# Recognition of a Megasphaera nucleotidyltransferase by an antibody Fv

The target was a nucleotidyltransferase family protein from Megasphaera. Its site comprised a glutamate-rich helix, an adjoining loop, and a patch where strand aspartates lay among hydrophobic side chains.

Target sequence: MGIIMTVYSIYEEPVQRVKDVVLQHFKERDVRVYLFGSWARGEQKMSSDIDIAIDSRDDISYEITLLRERLEESTIPRHVDVVDMHHAGAALCRRIREEGVLWKE

Starting Fv: VH: QVQLVQSGAEVKKPGASVKVSCKASGYALANKKKHWVRQAPGQGLEWMGRIKPDGGDIKYAPRLQDRVTMTRDTSTSTVYMELSSLRSEDTAVYYCARLRQFLPNDYWGQGTTVTVSS VL: DVVMTQSPLSLPVTLGQPASISCKSSQSVENKYGINYLHWFQQRPGQSPRRLIYKASDRDSGVPDRFSGSGSGTDFTLKISRVEAEDVGVYYCMQSLQFPRTFGQGTRLEIK

Structure prediction before any mutation:
């Protein structure tokens, strides 16, 4: 019996709940989803916001808005920032692609 | 019809408690997060807290957290706000509201006047 | 608590003329990705509040396009391009970024 340690076993349970909500929201869409920011770098504090980025070729601004509302209505006890990479600046997009943890392709 | 309907006006003495109900009709409001906001006579608006009907996430304004309790009955799509140890400064109109941050439209109840007097 | 300061507190306006209301917050209400958690409400005489603007500049459904919101960070403005009689009431800004949510003290708009 081996010890299985995953990236999600060292993150607090709220990050896994965010992942579940986001991946379900985009289950049928061709988008990339990243975790980025302090949680992706392992520099988070207990109260740190959870930063998620959505990379889509298409303009999915409405779907991003629905996701933000869904997260706000959820029981997740963390503030979640959702970045729409379609409308984000180039420097931020580069940082996300370089530092982010890919959750969906 | 999509609306929030609140219980009627209350007159209370100092030290008593009041419980205000807010019933939602329409699927856009049924069992969705509700906020409570009060307004003292001639004054502005004060956020009191909010409840998600699943019962897992209730937030109270710190100024009121020792005296306010929010509950729900999901079978009737009703949320409740109870304020205890009433004082004269608790005289206000109490509103329930459905507030969203990222989508259009809010909904407000008609308000419930609570008067605290000896 | 974030203090929301409105000016003016009283705003008499001639019908058909523009009106402008300022809201300043004691802390930024813009998150690190540029979303402003600043909202504007109207309360007509004897009525419950009604939201007009959310996220600083987005109009709610059914709100006339003569209402517009602008600003970022700590400084926000609600404008009415041409005031109508139905616009009489009290206007509040509210921030929802910092806990607890807080309102400005209100601006009373009246027709002179």
């Amino acid at each position: 019996m081996g010890i299985i340690m995953t990236v999600y076993s060292i993150y607090e349970e709220p990050v896994q709940r965010v992942k579940d909500v986001v991946l379900q929201h985009f289950k049928e869409r061709d988008v990339r989803v990243y975790l980025f920011g302090s949680w992706a770098r392992g520099e988070q504090k207990m109260s740190s916001d959870i930063d998620i980025a959505i990379d889509s070729r298409d303009d999915i601004s409405y779907e991003i808005t629905l996701l933000r509302e869904r997260l706000e209505e959820s029981t997740i006890p963390r503030h979640v920032d959702v970045v729409d990479m379609h409308h984000a600046g180039a420097a931020l997009c580069r940082r996300i692609r370089e530092e982010g943890v890919l959750w969906k392709e | 019809q999509v609306q929030l309907v609140q219980s009627g006006a209350e007159v209370k003495k100092p030290g008593a408690s009041v419980k205000v109900s807010c019933k939602a009709s329409g699927y856009a409001l049924a069992n969705k997060k509700k906020h409570w906001v009060r307004q003292a006579p001639g004054q502005g608006l004060e956020w009191m807290g909010r409840i998600k009907p699943d019962g897992g996430d209730i937030k109270y304004a710190p100024r009121l957290q020792d005296r306010v309790t929010m509950t729900r009955d999901t079978s009737t799509s009703t949320v409740y706000m109870e304020l205890s140890s009433l004082r004269s400064e608790d005289t206000a109109v109490y509103y329930c509201a459905r507030l969203r941050q990222f989508l259009p439209n809010d909904y407000w109840g008609q308000g419930t006047t609570v008067t605290v007097s000896s | 608590d974030v203090v929301m300061t409105q000016s003016p507190l009283s705003l008499p306006v001639t019908l058909g003329q523009p009106a402008s209301i300022s809201c300043k917050s004691s802390q930024s209400v813009e998150n690190k990705y540029g979303i402003n958690y600043l909202h504007w409400f109207q309360q007509r005489p004897g009525q419950s509040p009604r939201r007009l603007i959310y996220k600083a500049s987005d109009r709610d459904s059914g709100v006339p396009d003569r209402f517009s919101g602008s600003g970022s960070g700590t400084d926000f403005t609600l404008k009415i391009s041409r005031v109508e009689a139905e616009d009489v009431g009290v206007y509040y800004c509210m921030q929802s970024l910092q806990f607890p949510r807080t309102f400005g003290q209100g601006t009373r708009l009246e027709i002179k």

The prefixes H: and L: mark the binder's heavy and light chains, target residues carry no prefix, and numbering is sequential along each chain. All structures and outcomes were computed, not measured. Each variant was compared with the parent sequence, the best design up to that point.

## 1. H:Gly56Ile/H:Asp57Thr

In CDR-H2, H:Gly56 had no stable target contact, while H:Asp57 grazed Ser74 and Thr75. The pair was predicted to be advantageous and entered the parent sequence. H:Ile56 made no lasting contact and H:Thr57 only brushed Thr75, but H:Asp54 now rested against Thr75. The benefit may have come from repositioning the loop.

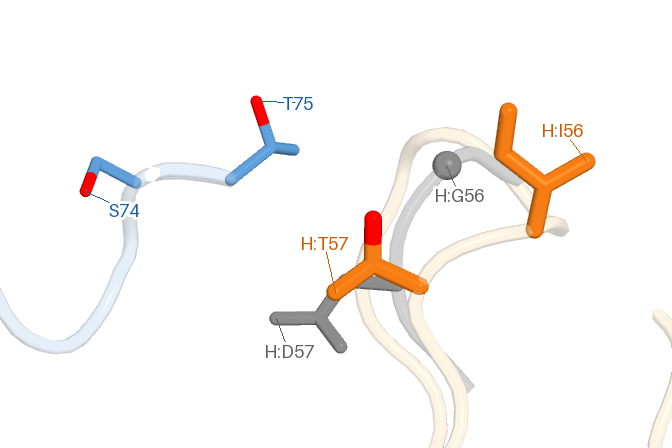
H:Gly56Ile/H:Asp57Thr is shown with old side chains in gray, new ones in orange, and target Ser74 and Thr75 in blue. Here and below, any dashes link polar atoms that lie close in one sampled model; the text follows the consensus of the predictions, so the two can differ.

## 2. H:Lys33Arg

H:Lys33 in CDR-H1 formed a salt bridge with Glu72, lay against Glu73 and made backbone hydrogen bonds with both. Arginine was predicted to be tolerated, without gain, and was not retained. It paired with Glu69, Glu72 and Glu73, suggesting that spreading the same positive charge over more partners added little.

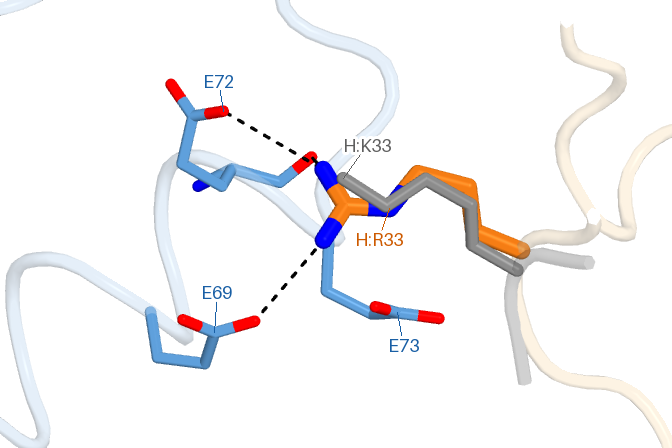
H:Lys33Arg is shown with target Glu69, Glu72 and Glu73.

## 3. H:Lys33Ala/H:Thr57Asp/H:Phe102Tyr

H:Lys33 paired with Glu72, H:Thr57 brushed Thr75, and H:Phe102 in CDR-H3 contacted Arg68, Glu69 and Glu72. Computed binding went down. H:Ala33 kept only a backbone hydrogen bond to Glu73, H:Asp57 had no stable contact, and H:Tyr102 touched just Arg68. The lost salt bridge was a plausible cause, although it was not tested separately.

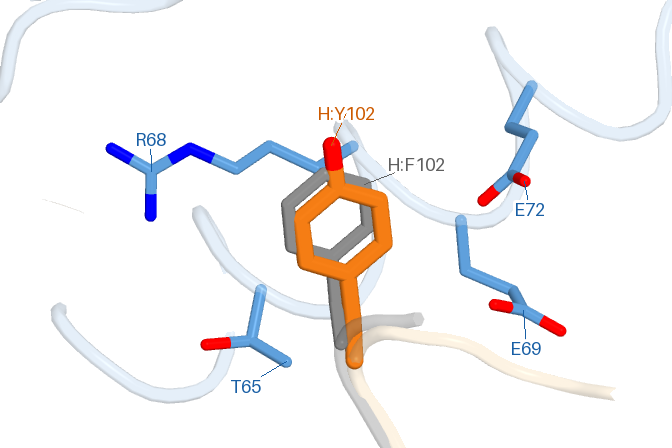
H:Phe102Tyr is shown with target Thr65, Arg68, Glu69 and Glu72.

## 4. H:Lys52Ser/L:Asn31Tyr/L:Tyr33Val

H:Lys52 in CDR-H2 hydrogen-bonded to the backbone of Glu72 and Ser74. In CDR-L1, L:Asn31 bonded to Asp81, and L:Tyr33 nestled among Phe36, Asp51, Asp81, Val83 and Leu92. The variant was strongly disfavored by the calculation. No reliable complex emerged, perhaps because both chains lost anchoring groups at once.

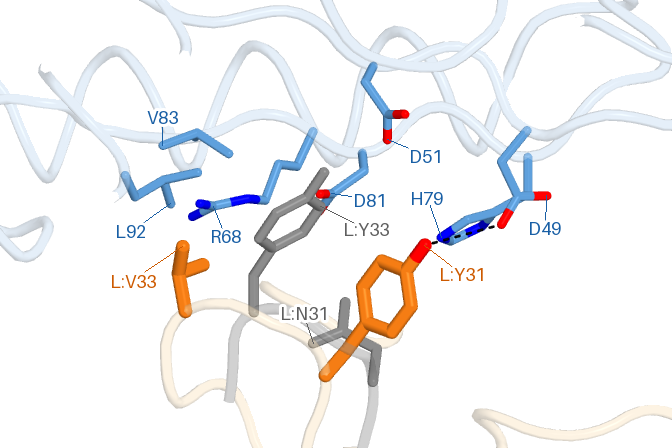
L:Asn31Tyr/L:Tyr33Val is shown with target residues including Asp51, Asp81, Val83 and Leu92.

## 5. L:Tyr33Phe

Besides its ring contacts, L:Tyr33 made a hydrogen bond to Asp51. Phenylalanine came out behind in the prediction. The ring kept the same neighbors but the bond disappeared, implying that the hydroxyl mattered in this partly hydrophobic, partly acidic patch.

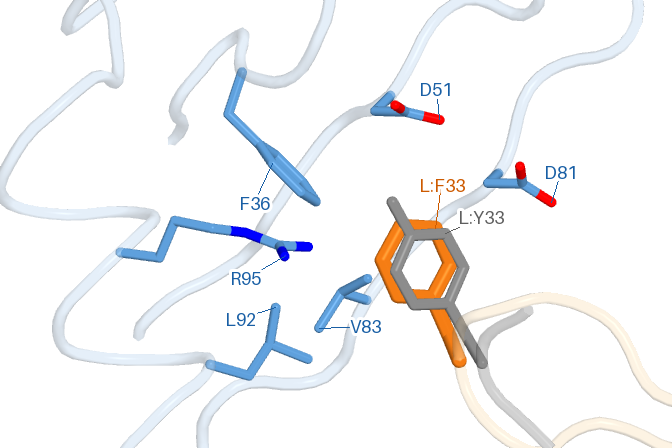
L:Tyr33Phe is shown with target residues including Phe36, Asp51, Asp81, Val83 and Leu92.

## 6. L:Lys32Arg

L:Lys32 in CDR-L1 formed a salt bridge with Asp51. Computed binding was essentially unchanged, and the parent sequence stood. Arginine reached Asp81 as well as Asp51, but either cation apparently served these aspartates adequately.

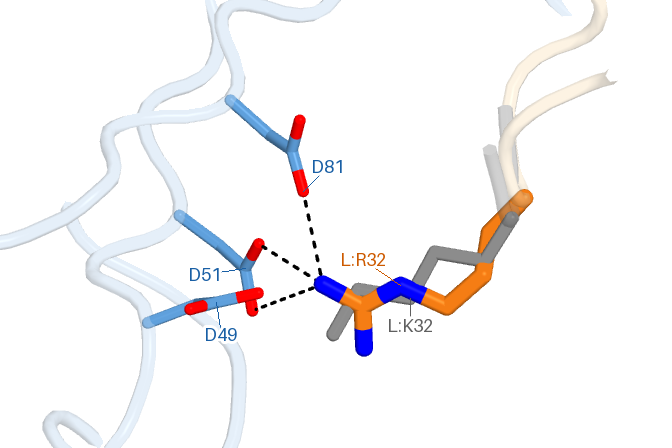
L:Lys32Arg is shown with target Asp49, Asp51 and Asp81.

## 7. H:Asp54Lys

H:Asp54 in CDR-H2 rested against Thr75. The charge reversal was predicted to be damaging. Lysine scarcely reached Thr75, and H:Phe102 lost its backbone hydrogen bond to Glu69, although H:Arg98 gained a salt bridge there. A short side chain probably fitted better beside Thr75, despite the acidity of the wider site.

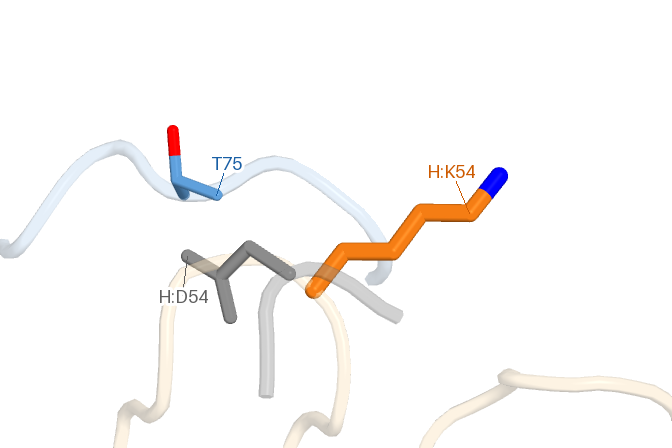
H:Asp54Lys is shown with target Thr75.

## 8. H:Lys52Ala/H:Gln101His/L:Ile35Tyr

H:Lys52 held the backbone of Glu72 and Ser74, H:Gln101 in CDR-H3 hydrogen-bonded to Glu72, and L:Ile35 in CDR-L1 leaned on Arg68. Computed binding fell sharply, and the Fv could not be placed with confidence. As in variant 4, losing the H:Lys52 amine may have contributed, but other mutations accompanied it each time.

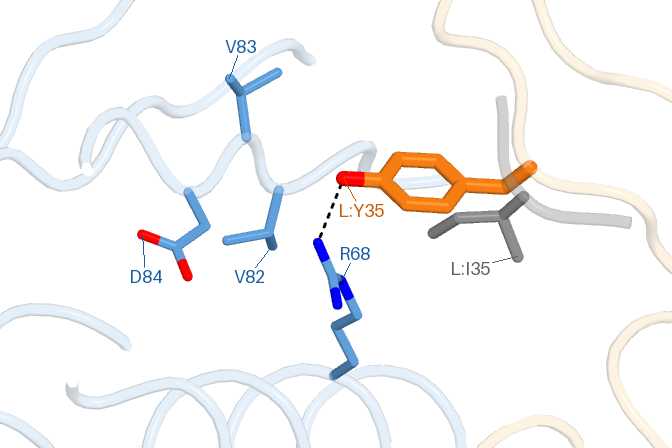
L:Ile35Tyr is shown with target Arg68, Val82, Val83 and Asp84.

## 9. H:Pro53His

H:Pro53 in CDR-H2 had no persistent target contact. Histidine came out ahead in the prediction and was carried forward. It only skimmed Glu73 and Thr75, yet H:Lys32 now packed against Glu73 and H:Thr57 against Thr75. Replacing the rigid proline may have let nearby residues settle onto the target.

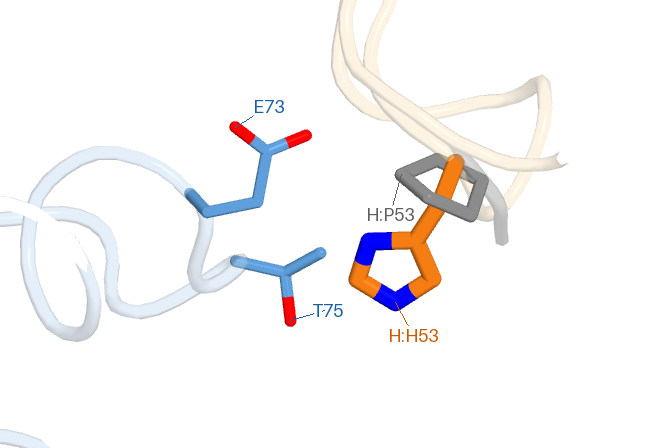
H:Pro53His is shown with target Glu73 and Thr75.

## 10. H:Lys33His/H:Arg100Phe/L:Lys32Asn

H:Lys33 and L:Lys32 paired with Glu72 and Asp51, respectively, while H:Arg100 in CDR-H3 lay against Glu69. The calculation disfavored this combination. H:His33 hydrogen-bonded to Glu73, H:Phe100 still met Glu69, and L:Asn32 had no stable partner. Removing positive charge opposite an acidic surface probably outweighed a new salt bridge from L:Arg101 to Glu72.

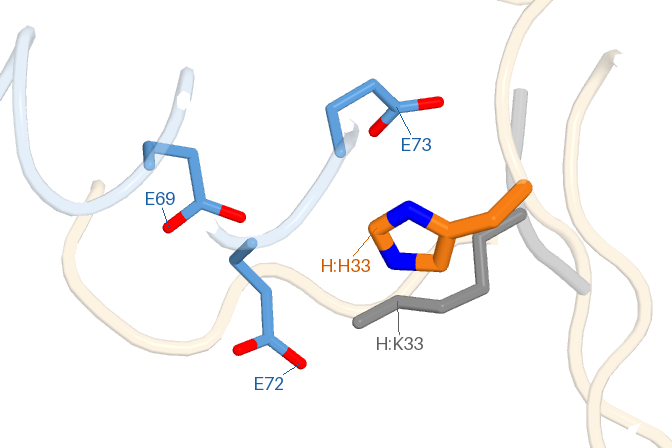
H:Lys33His is shown with target Glu69, Glu72 and Glu73.

## 11. H:His53Thr/L:Ile35Glu

H:His53 skimmed Glu73 and Thr75, and L:Ile35 now made only marginal contact with Arg68. The pair was predicted to be damaging. H:Thr53 kept the same light contacts, and L:Glu35 gained a salt bridge with Arg68. However, the like-charged L:Lys55 approached Arg68, L:Asn31 lost its bond to Asp81, and L:Tyr33 no longer packed against Asp51. These disturbances may have cost more than the ion pair supplied.

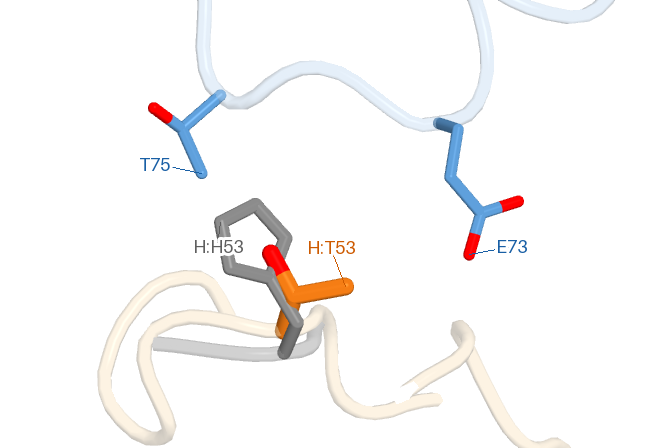
H:His53Thr is shown with target Glu73 and Thr75.

## 12. H:Thr57Ile/H:Arg100Lys/H:Leu103Ile

H:Thr57 touched Thr75, H:Arg100 touched Glu69, and H:Leu103 in CDR-H3 covered Thr65, Leu66 and Glu69 on the helix. The variant came out behind in the prediction. H:Ile57 and H:Lys100 preserved their contacts, but H:Ile103 missed Leu66. Branching nearer the backbone may have spoiled that fit, though the other mutations could also have contributed.

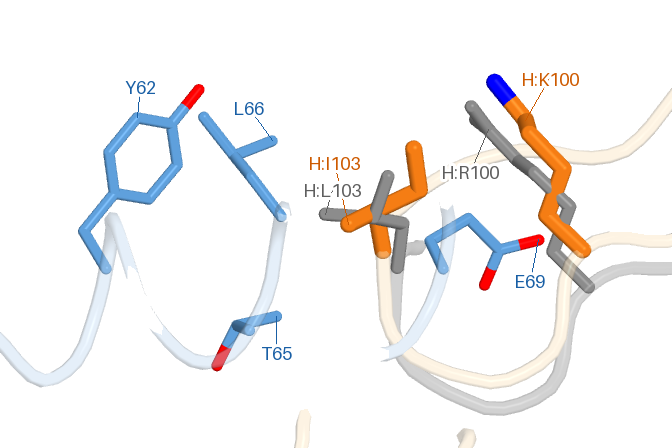
H:Arg100Lys/H:Leu103Ile is shown with target Tyr62, Thr65, Leu66 and Glu69.

## 13. H:Lys33Tyr/H:Phe102Gln

H:Lys33 paired with Glu72, while H:Phe102 spanned Arg68, Glu69 and Glu72. Computed binding went down steeply. H:Tyr33 hydrogen-bonded to Glu69 and lay against Glu72 and Glu73, and H:Gln102 retained only Arg68. The likely cost was the combined loss of a charge pair and an aromatic surface against the helix.

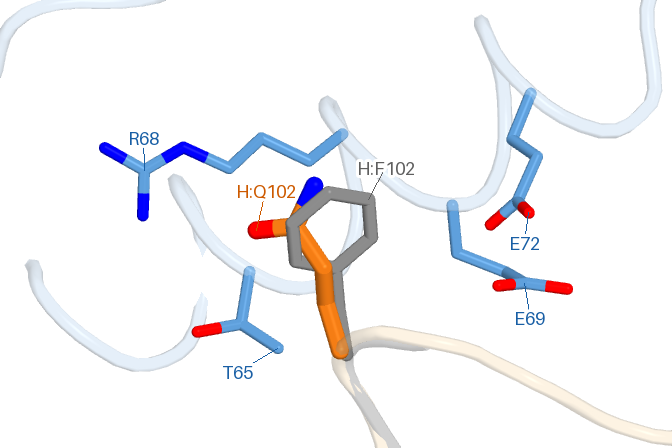
H:Phe102Gln is shown with target Thr65, Arg68, Glu69 and Glu72.

## 14. H:Lys33Asn/H:Arg98Tyr/L:Tyr37Leu

Salt bridges linked H:Lys33 to Glu72 and H:Arg98, in CDR-H3, to Glu73. L:Tyr37 in CDR-L1 grazed His79 and Asp81. The mutations were predicted to be severely damaging. No dependable structure was available to explain this, but neutralizing the partners of adjacent glutamates was a plausible cause.

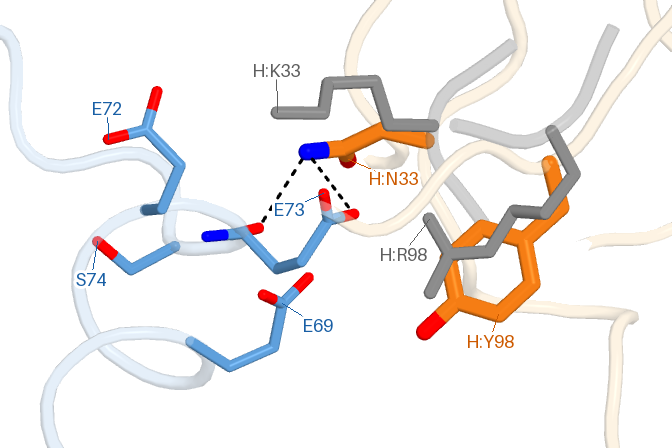
H:Lys33Asn/H:Arg98Tyr is shown with target Glu69, Glu72, Glu73 and Ser74.

## 15. H:Phe102Tyr/H:Asn105Thr/L:Lys32Arg

H:Phe102 spanned Arg68, Glu69 and Glu72, H:Asn105 in CDR-H3 had no stable contact, and L:Lys32 paired with Asp51. The variant was favored by the calculation and became the parent sequence. H:Tyr102 kept Arg68 and Glu69, L:Arg32 kept Asp51, and H:Thr105 still lacked a partner. H:Leu103 gained a backbone hydrogen bond to Glu69, while H:Gln101 lost its bond to Glu72. These contacts did not clearly explain the gain, and L:Lys32Arg alone had earlier been neutral.

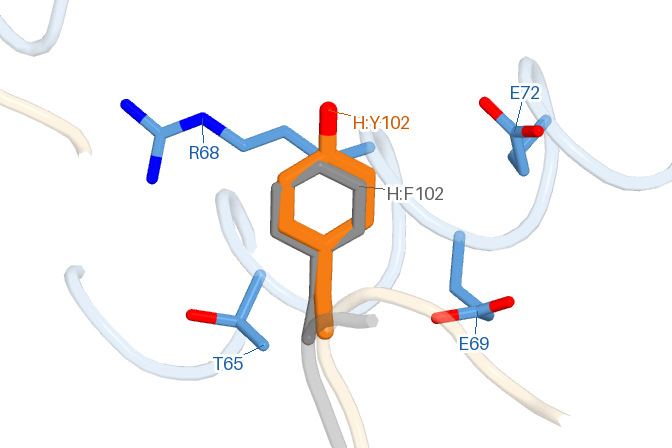
H:Phe102Tyr is shown with target Thr65, Arg68, Glu69 and Glu72.

## The resulting design

Variant 15 was the best overall and came out far ahead of the starting Fv in the prediction, with a confidently modelled interface. It carried H:Pro53His/H:Gly56Ile/H:Asp57Thr/H:Phe102Tyr/H:Asn105Thr/L:Lys32Arg.

Final Fv: VH: QVQLVQSGAEVKKPGASVKVSCKASGYALANKKKHWVRQAPGQGLEWMGRIKHDGITIKYAPRLQDRVTMTRDTSTSTVYMELSSLRSEDTAVYYCARLRQYLPTDYWGQGTTVTVSS VL: DVVMTQSPLSLPVTLGQPASISCKSSQSVENRYGINYLHWFQQRPGQSPRRLIYKASDRDSGVPDRFSGSGSGTDFTLKISRVEAEDVGVYYCMQSLQFPRTFGQGTRLEIK

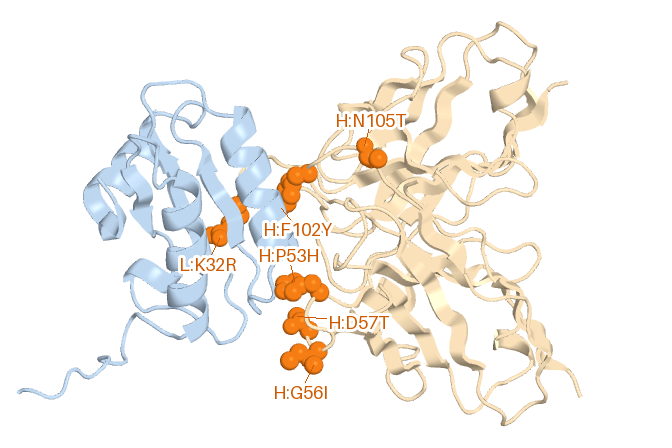
The final complex is shown with the target in pale blue, the binder in pale orange, and side chains that differ from the start as orange spheres.

## What the predictions favored

The predictions favored cations facing the target's carboxylates: lysine or arginine at H:33 for Glu72 and at L:32 for Asp51. They also appeared to favor keeping H:Arg98 opposite Glu73 and H:Lys52 at the backbone of Glu72 and Ser74, although these were changed only in combinations.

For packing, L:33 preferred tyrosine, whose hydroxyl could reach Asp51. Combined mutations suggested an aromatic ring at H:102 and leucine at H:103 against the helix. Near Thr75, the favored loop held H:His53, H:Asp54 and the H:Ile56/H:Thr57 pair, probably in part for its shape.

The calculations argued against stripping positive charge from the salt bridges, placing lysine at H:54, or disturbing the CDR-L1 contacts with Asp51 and Asp81. Additional salt bridges did not by themselves improve computed binding.